The starting design was a 65-residue, three-helix minibinder set against shikimate kinase from Lachnospiraceae. Every structure and effect on binding described here came from prediction, not laboratory measurement.

Target: MNNIYLIGFMGCGKSTLAKNLAEALNMHCMDLDQLIEAKAGQSIRELFDEKGEEYFRDLETYYLKETSNLKNTIVSTGGGAVGREVNRQFLKAQMTFYLEWPFEVLYSRIAGDEKRPLSKSYEQLLELYQYRRALYEESAVYTIGCQDETPYLLVKKIIKLLQEK

Starting design: EERWEEVFEEMLRRAKGANREELEKLRERLFFIMEVYIENGFYTEEFAEQAQRVYERLRRLFEEQ

The two are predicted to dock like this:
Amino acid sequence: MNNIYLIGFMGCGKSTLAKNLAEALNMHCMDLDQLIEAKAGQSIRELFDEKGEEYFRDLETYYLKETSNLKNTIVSTGGGAVGREVNRQFLKAQMTFYLEWPFEVLYSRIAGDEKRPLSKSYEQLLELYQYRRALYEESAVYTIGCQDETPYLLVKKIIKLLQEK
Amino acid sequence: EERWEEVFEEMLRRAKGANREELEKLRERLFFIMEVYIENGFYTEEFAEQAQRVYERLRRLFEEQ
Repeated sequence: MNNIYLIGFMGCGKSTLAKNLAEALNMHCMDLDQLIEAKAGQSIRELFDEKGEEYFRDLETYYLKETSNLKNTIVSTGGGAVGREVNRQFLKAQMTFYLEWPFEVLYSRIAGDEKRPLSKSYEQLLELYQYRRALYEESAVYTIGCQDETPYLLVKKIIKLLQEK
Repeated sequence: EERWEEVFEEMLRRAKGANREELEKLRERLFFIMEVYIENGFYTEEFAEQAQRVYERLRRLFEEQ
């Protein structure tokens, strides 16, 4: 199949893995949030400030579906894309991989020295993670259980699964 | 004034008297906004404090259900 989709909770390394996988497979790489910004001519911050989050969610749904017109492309989505049922149904029909990491690993990545406000959000983020986990599983053809893998090892795991398809 | 401040105030107003289904929708909305802000690097200390205020209000209302 021509396109591959990577989903997962924030901090799971979707964008980095997409770039590495695209390199290994000689494919294009597309970040959905970047696509939305390019098409709207505005940053996501500006879209939220001027039009609200529901408008961004509508763009997210529209452009997610538009990625089906791409060829030979690895697409990474924002963590919240699975929040809408229509998006989940689209992803189910694609070659979609869920990058499942333990919450503590993800939390340490997003709450490290870079983002001090998030150290006070542990309970909120844990609840969000628990809420989203079933939605990611529902949306994916494969769940890649991750523990401490490098992007290189994850690329090899995905390539092996694609060859067994 | 930031648009998220208006959104959070509206969410708090809607949470008053909300049933469980309405509270679930408000919580999901809060989570979506938080996640987008975190992923895109504009999750400020001020935003985090207000998001936590909304989260705690919703959580207490859920406990009252």

Helix 2 supplied most of the interface. Its F32 lay among target F48, E53, F56, R57 and G80, while its E28, E35 and E39 formed salt bridges with target R57, R132 and K14, respectively. The following loop and helix 3 added flanking contacts. Each variant was made from the template, the best design so far, and swap positions always refer to the binder.

With R to G at position 27, I to K at 33, V to L at 36 and E to D at 39 in place, the binder was predicted to fall far short of the template. These helix 2 positions had contacted target E127, E53, F48 and K14. No reliable binding arrangement emerged, so the new contacts were unknown.

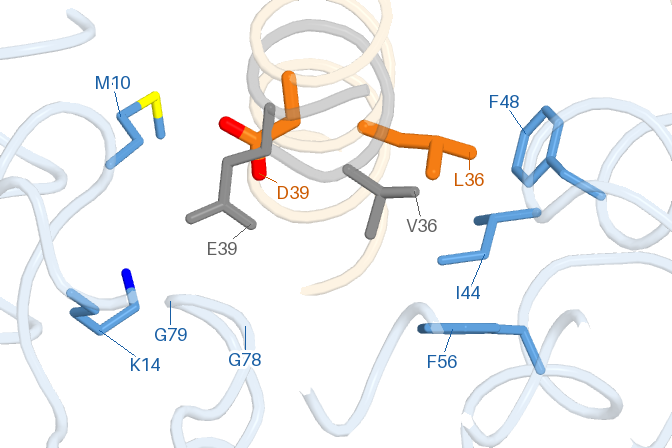
E to D at 39 and V to L at 36 near target K14 and F48, with old side chains gray, new ones orange and target residues blue. These views use one predicted model apiece and draw its polar contacts as dashes; the text follows the consensus of the predictions, so the two can differ.

Swapping R to E at position 27, I to K at 33, G to K at 41 and Y to S at 43 appeared highly detrimental to predicted binding. Again the binder could not be placed with confidence. An acid at 27 may have repelled target E127, and serine lacked the ring that had covered target P117 and L118.

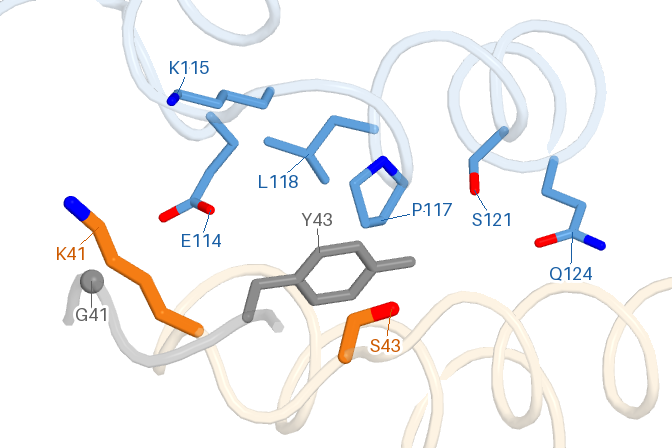
Y to S at 43 and G to K at 41, near target K115, P117 and L118.

For R to H at position 29, F to W at 42, T to V at 44 and Q to W at 52, predicted affinity was lower than the template's. Both tryptophans found packing partners, but position 29 traded its salt bridge to target E53 for a hydrogen bond, one possible cost among the four swaps.

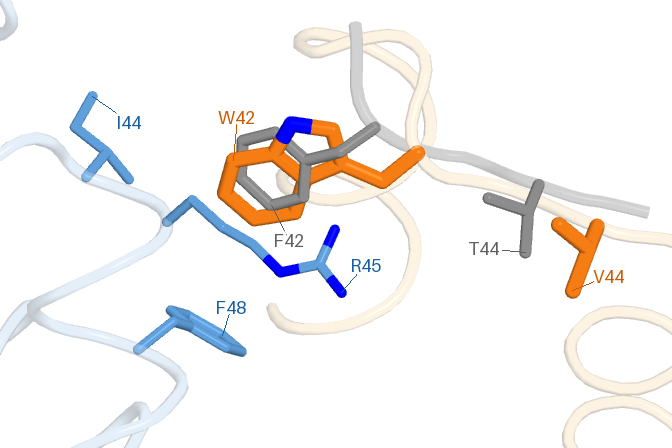
F to W at 42 and T to V at 44, with target I44 and R45.

With E to D at position 2, E to Q at 28, R to L at 29 and E to D at 35, the binder ranked far below the template in predicted binding. Salt bridges to target R57 and E53 disappeared. The shorter acid at 35 still reached target R132 but lost its packing.

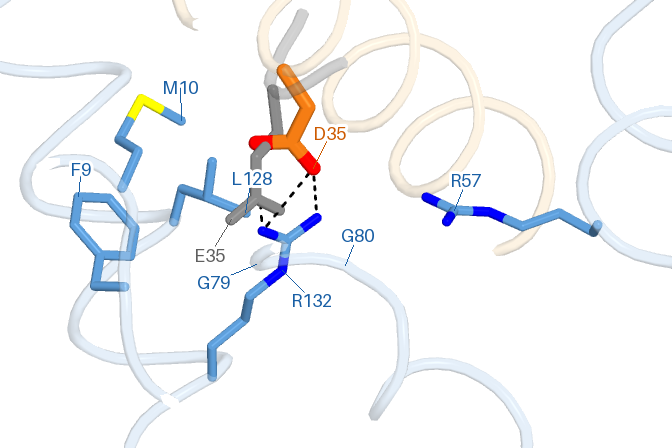
E to D at 35, with target M10, G80 and R132.

With E to D at position 2, E to Q at 28, F to Y at 32 and F to L at 42, the binder was expected to match the template. The tyrosine hydroxyl made a hydrogen bond to target E60, perhaps offsetting the lost bridge from position 28 to target R57.

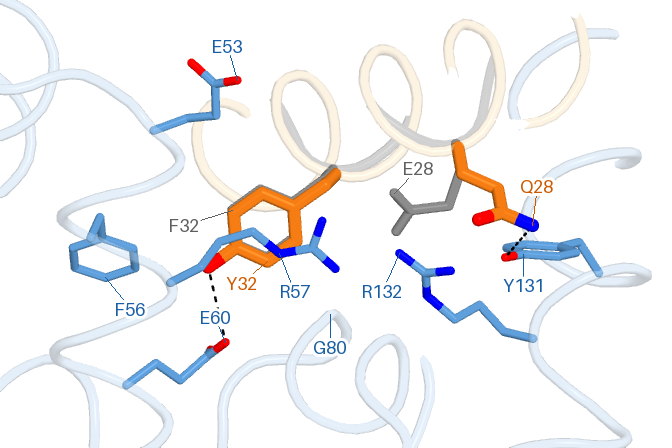
F to Y at 32 and E to Q at 28, near target R57, E60 and Y131.

Swapping E to D at position 2, F to G at 31, F to A at 32 and E to Q at 45 looked detrimental to modelled binding. Removing both helix 2 rings gave up most of their packing around target L128, F56 and R57, and glycine may also have loosened the helix.

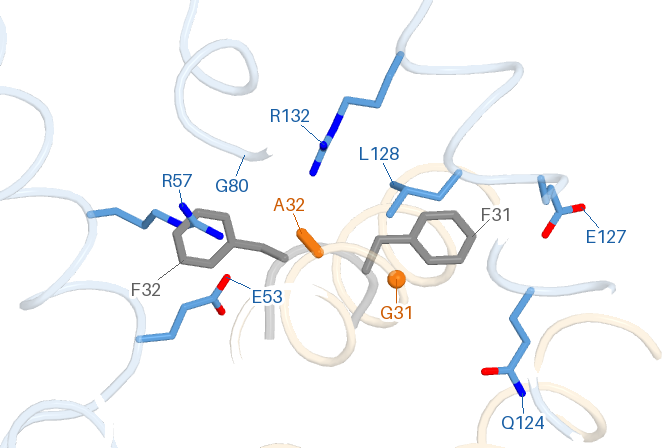
F to A at 32 and F to G at 31, near target R57 and L128.

For E to M at position 2, F to W at 32, E to A at 39 and Y to F at 55, computed affinity was lower. Tryptophan lay against target R57 and G83 and no longer against F56, suggesting it was too bulky for the original site. Alanine could not pair with target K14.

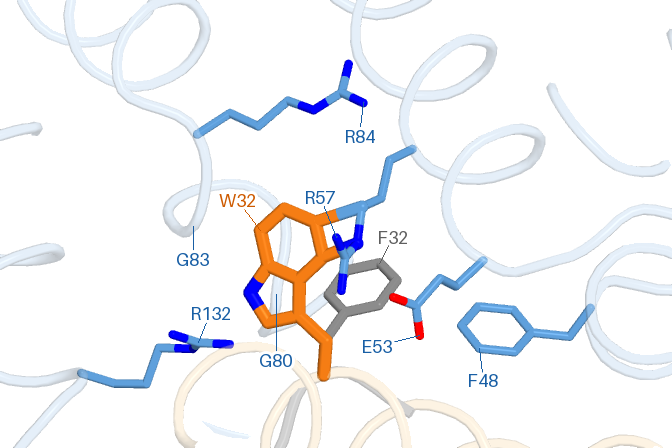
F to W at 32, with target R57, G80 and G83.

With F to M at position 42 alone, the binder ranked alongside the template in predicted binding. This loop residue kept its contact with target R45 and lost I44, so the ring seemed dispensable.

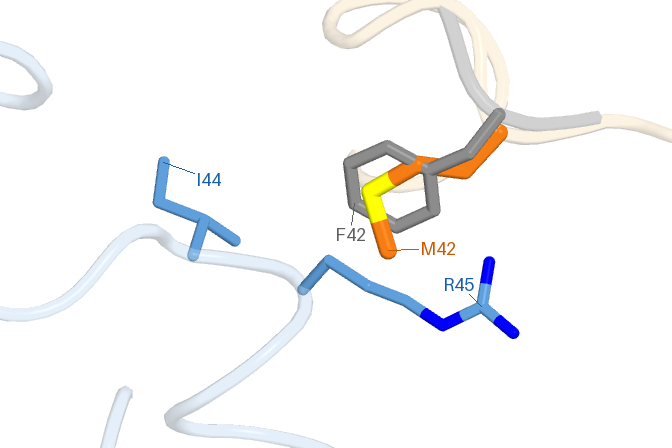
F to M at 42, beside target I44 and R45.

With E to D at position 2, R to L at 27, E to R at 28 and F to H at 31, the binder was predicted to underperform the template. Salt bridges to target R45, E127 and R57 went, as did that from unchanged binder E39 to target K14. Poorer charge matching was a plausible cause.

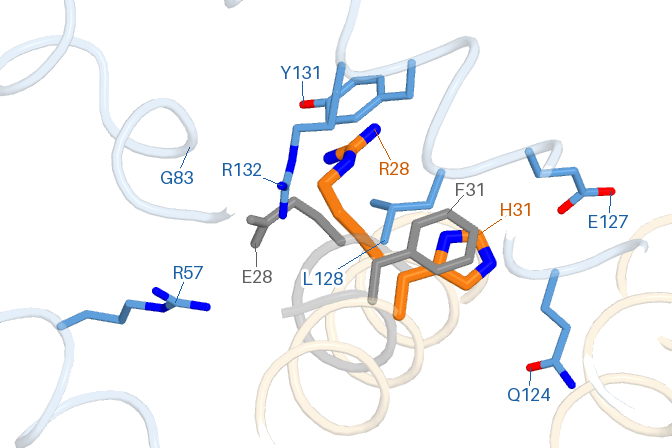
F to H at 31 and E to R at 28, near target R57, L128 and Y131.

On its own, E to D at position 35 appeared highly detrimental to predicted binding. Glutamate had packed against target M10, G79 and L128 and hydrogen-bonded to the G80 backbone. Aspartate, one carbon shorter, kept only the bridge to target R132, and neighbouring binder residues lost packing too. In this template, charge alone seemed insufficient.

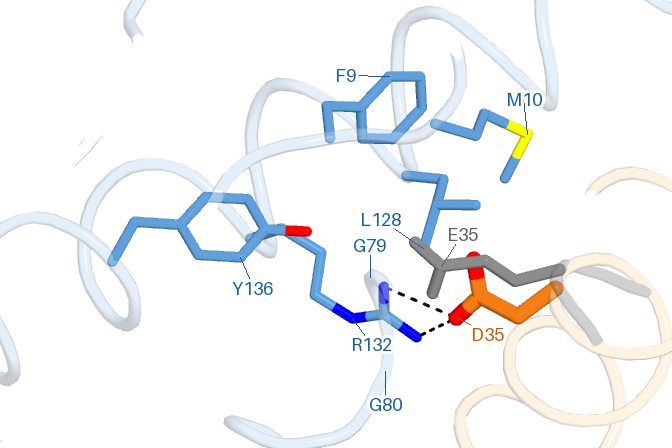
E to D at 35, among target M10, G79, L128 and R132.

For E to S at position 2, R to G at 3, R to Y at 27 and M to Y at 34, expected affinity was far lower. The swaps removed the charges paired with target R45 and E127 and added bulk beside target Q124, but the complex was too uncertain to reveal a cause.

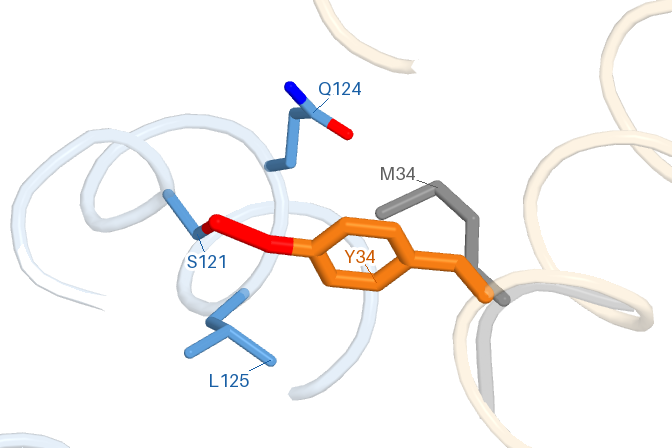
M to Y at 34, near target S121, Q124 and L125.

With E to R at position 39, the binder ranked below the template in modelled binding. Arginine turned a like-charge approach to target D33 into a salt bridge, but gave up target K14, M10, G78 and the G79 backbone. Those contacts apparently outweighed the repulsion.

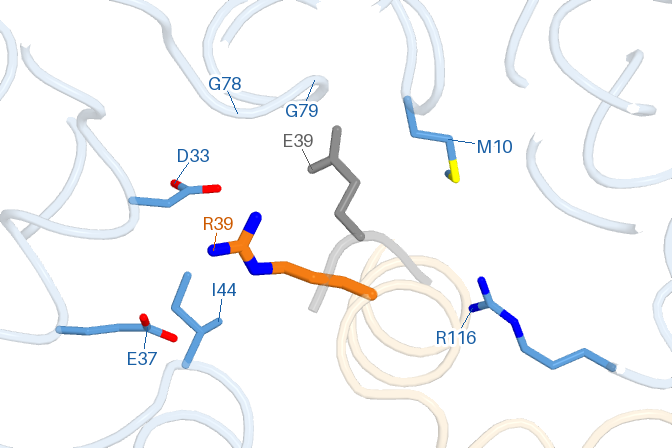
E to R at 39, with target M10, D33 and G79.

With E to D at position 2, R to E at 3, E to M at 28 and Y to I at 43, the binder was expected to trail the template by a wide margin. Bridges to target R45 and R57 and the hydrogen bond to target S121 were lost. The new acid at 3 also lay against target D49, probably unfavorably.

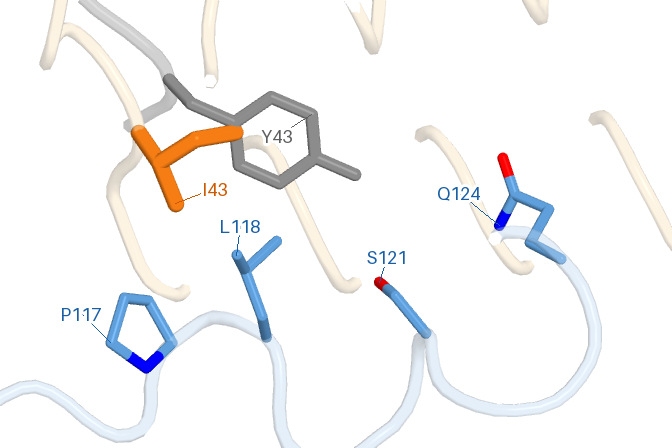
Y to I at 43, beside target P117, L118 and S121.

Swapping Q to R at position 52 appeared beneficial to predicted binding. This helix 3 residue moved its packing from target Q124 to K120, presumably through arginine's longer reach, since their charges were alike. Elsewhere, binder E28 gained a bridge to target R132 and binder A48 met target P117, although hydrogen bonds to target G80 and S121 were lost. This variant became the template.

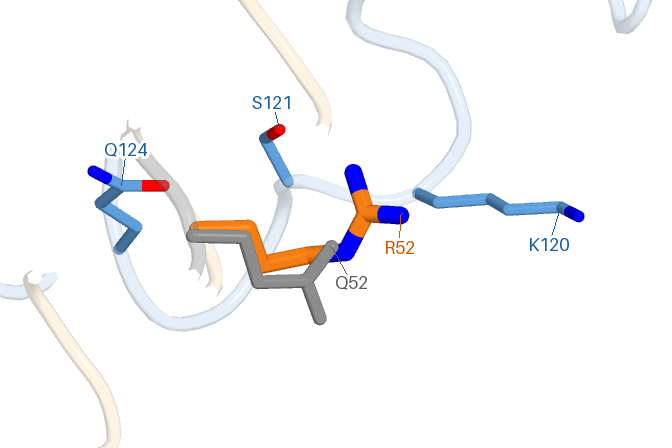
Q to R at 52, near target K120, S121 and Q124.

For F to I at position 42, predicted affinity was far lower than the new template's. Isoleucine kept target R45 and lost I44, but methionine had done the same harmlessly. Its branching near the backbone may instead have shifted the loop and binder, consistent with lost bridges to target R57 and K14.

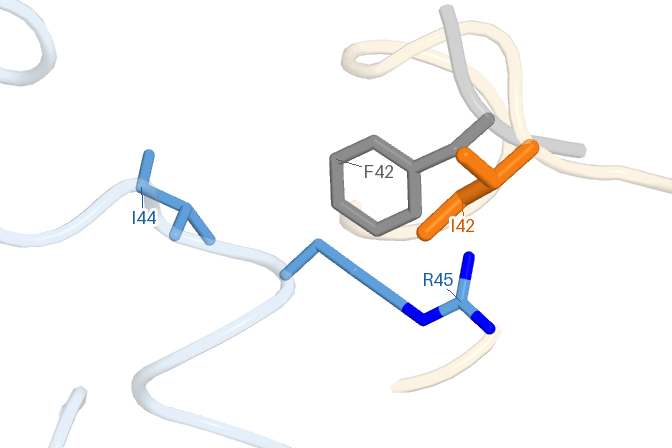
F to I at 42, beside target I44 and R45.

With F to Y at position 32, E to D at 35, A to L at 48 and Y to W at 55, the binder ranked above the template in predicted binding. Tyrosine again hydrogen-bonded to target E60. On helix 3, leucine extended its packing to target L118, and tryptophan added target E123 while keeping the hydrogen bond to E127.

Aspartate at 35, so costly alone, here packed against target G80 and L128 while bridging to R132. Its new surroundings may have accommodated it, or the other swaps may have covered its cost; none could be credited individually. All four were carried forward into the template.

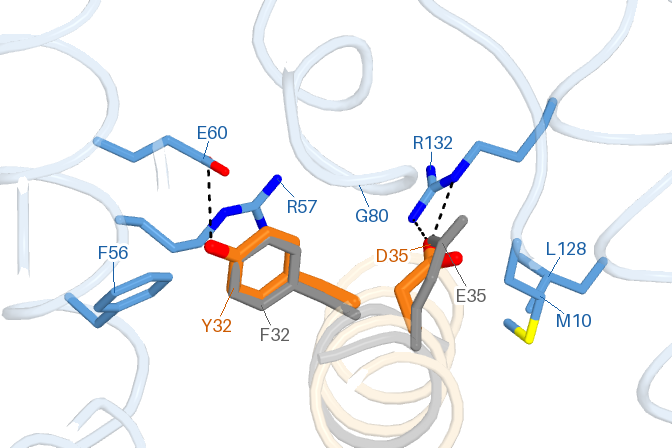
F to Y at 32 and E to D at 35, with target E60, G80 and R132.

With F to M at position 42 in place, the binder was predicted to match this template. Methionine kept both target I44 and R45, and a backbone hydrogen bond to R45 appeared. A flexible chain again seemed an adequate substitute, but the template kept phenylalanine.

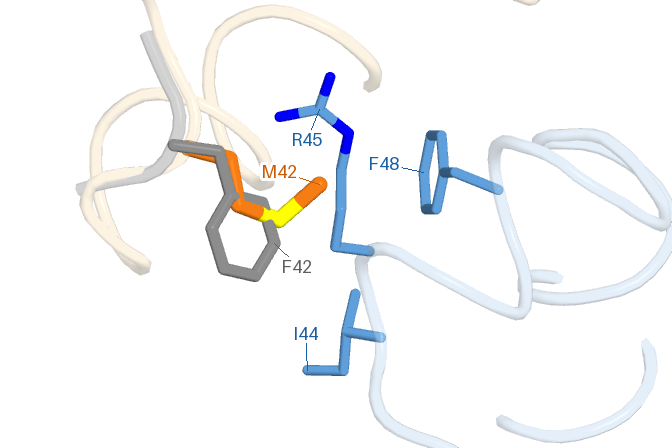
F to M at 42, with target I44, R45 and F48.

Swapping N to H at position 40 appeared inconsequential for computed binding. At the end of helix 2, asparagine had only grazed target D33 and I44, whereas histidine packed against both and hydrogen-bonded to D33. Binder L48 meanwhile lost target P117, possibly cancelling the gain. The swap was not kept.

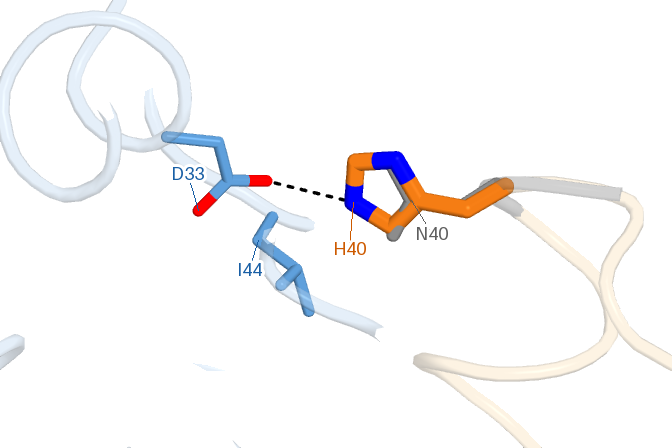
N to H at 40, beside target D33 and I44.

For R to K at position 3, I to K at 33, D to S at 35 and Y to L at 43, modelled affinity was far lower than the template's. Lysine at 33 gained a bridge to target E53, but serine reduced the bridge with target R132 to a hydrogen bond. Position 3 lost its steady contacts and position 43 lost target P117, so the damage may have been shared.

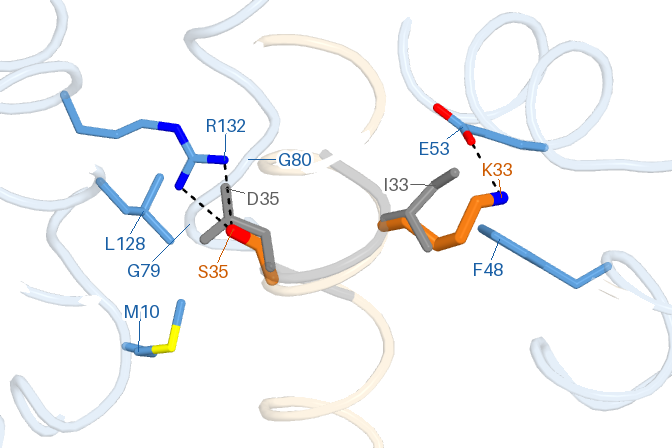
D to S at 35 and I to K at 33, near target E53 and R132.

The best design therefore combined Q to R at position 52 with F to Y at 32, E to D at 35, A to L at 48 and Y to W at 55. It was predicted to bind far better than the starting design, with a confidently modelled interface.

Final design: EERWEEVFEEMLRRAKGANREELEKLRERLFYIMDVYIENGFYTEEFLEQARRVWERLRRLFEEQ

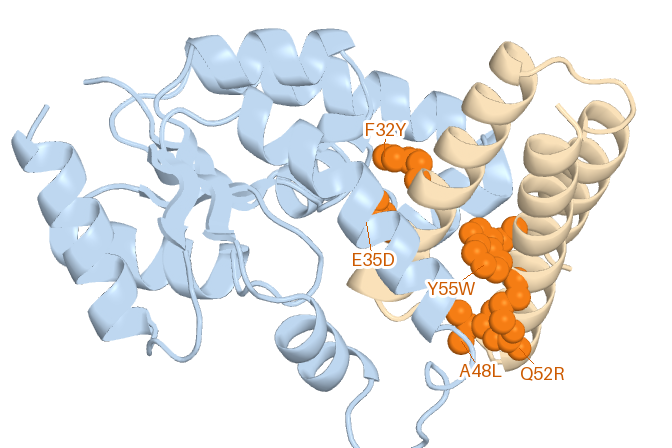
The final complex, with the target pale blue, the binder pale orange and side chains changed from the start as orange spheres.

The predictions favored a helix 2 that matched the target's charges: acids at 28, 35 and 39 facing target R57, R132 and K14, and arginines at 27 and 29 facing target E127 and E53. Among these, they favored phenylalanine at 31 and phenylalanine or tyrosine at 32. The loop suited phenylalanine or methionine at 42 and tyrosine at 43. Helix 3 did best with arginine at 52 and, as part of a combination, larger side chains at 48 and 55 along the target's stretch from P117 to E127.

The clearest things to avoid were arginine at 39, isoleucine at 42 and shortening the acid at 35 without accompanying changes. Stripping the rings from 31, 32 or 43, placing tryptophan at 32 or lysine at 33, and removing the charge at 35 were also disfavored, though each was seen only alongside other swaps.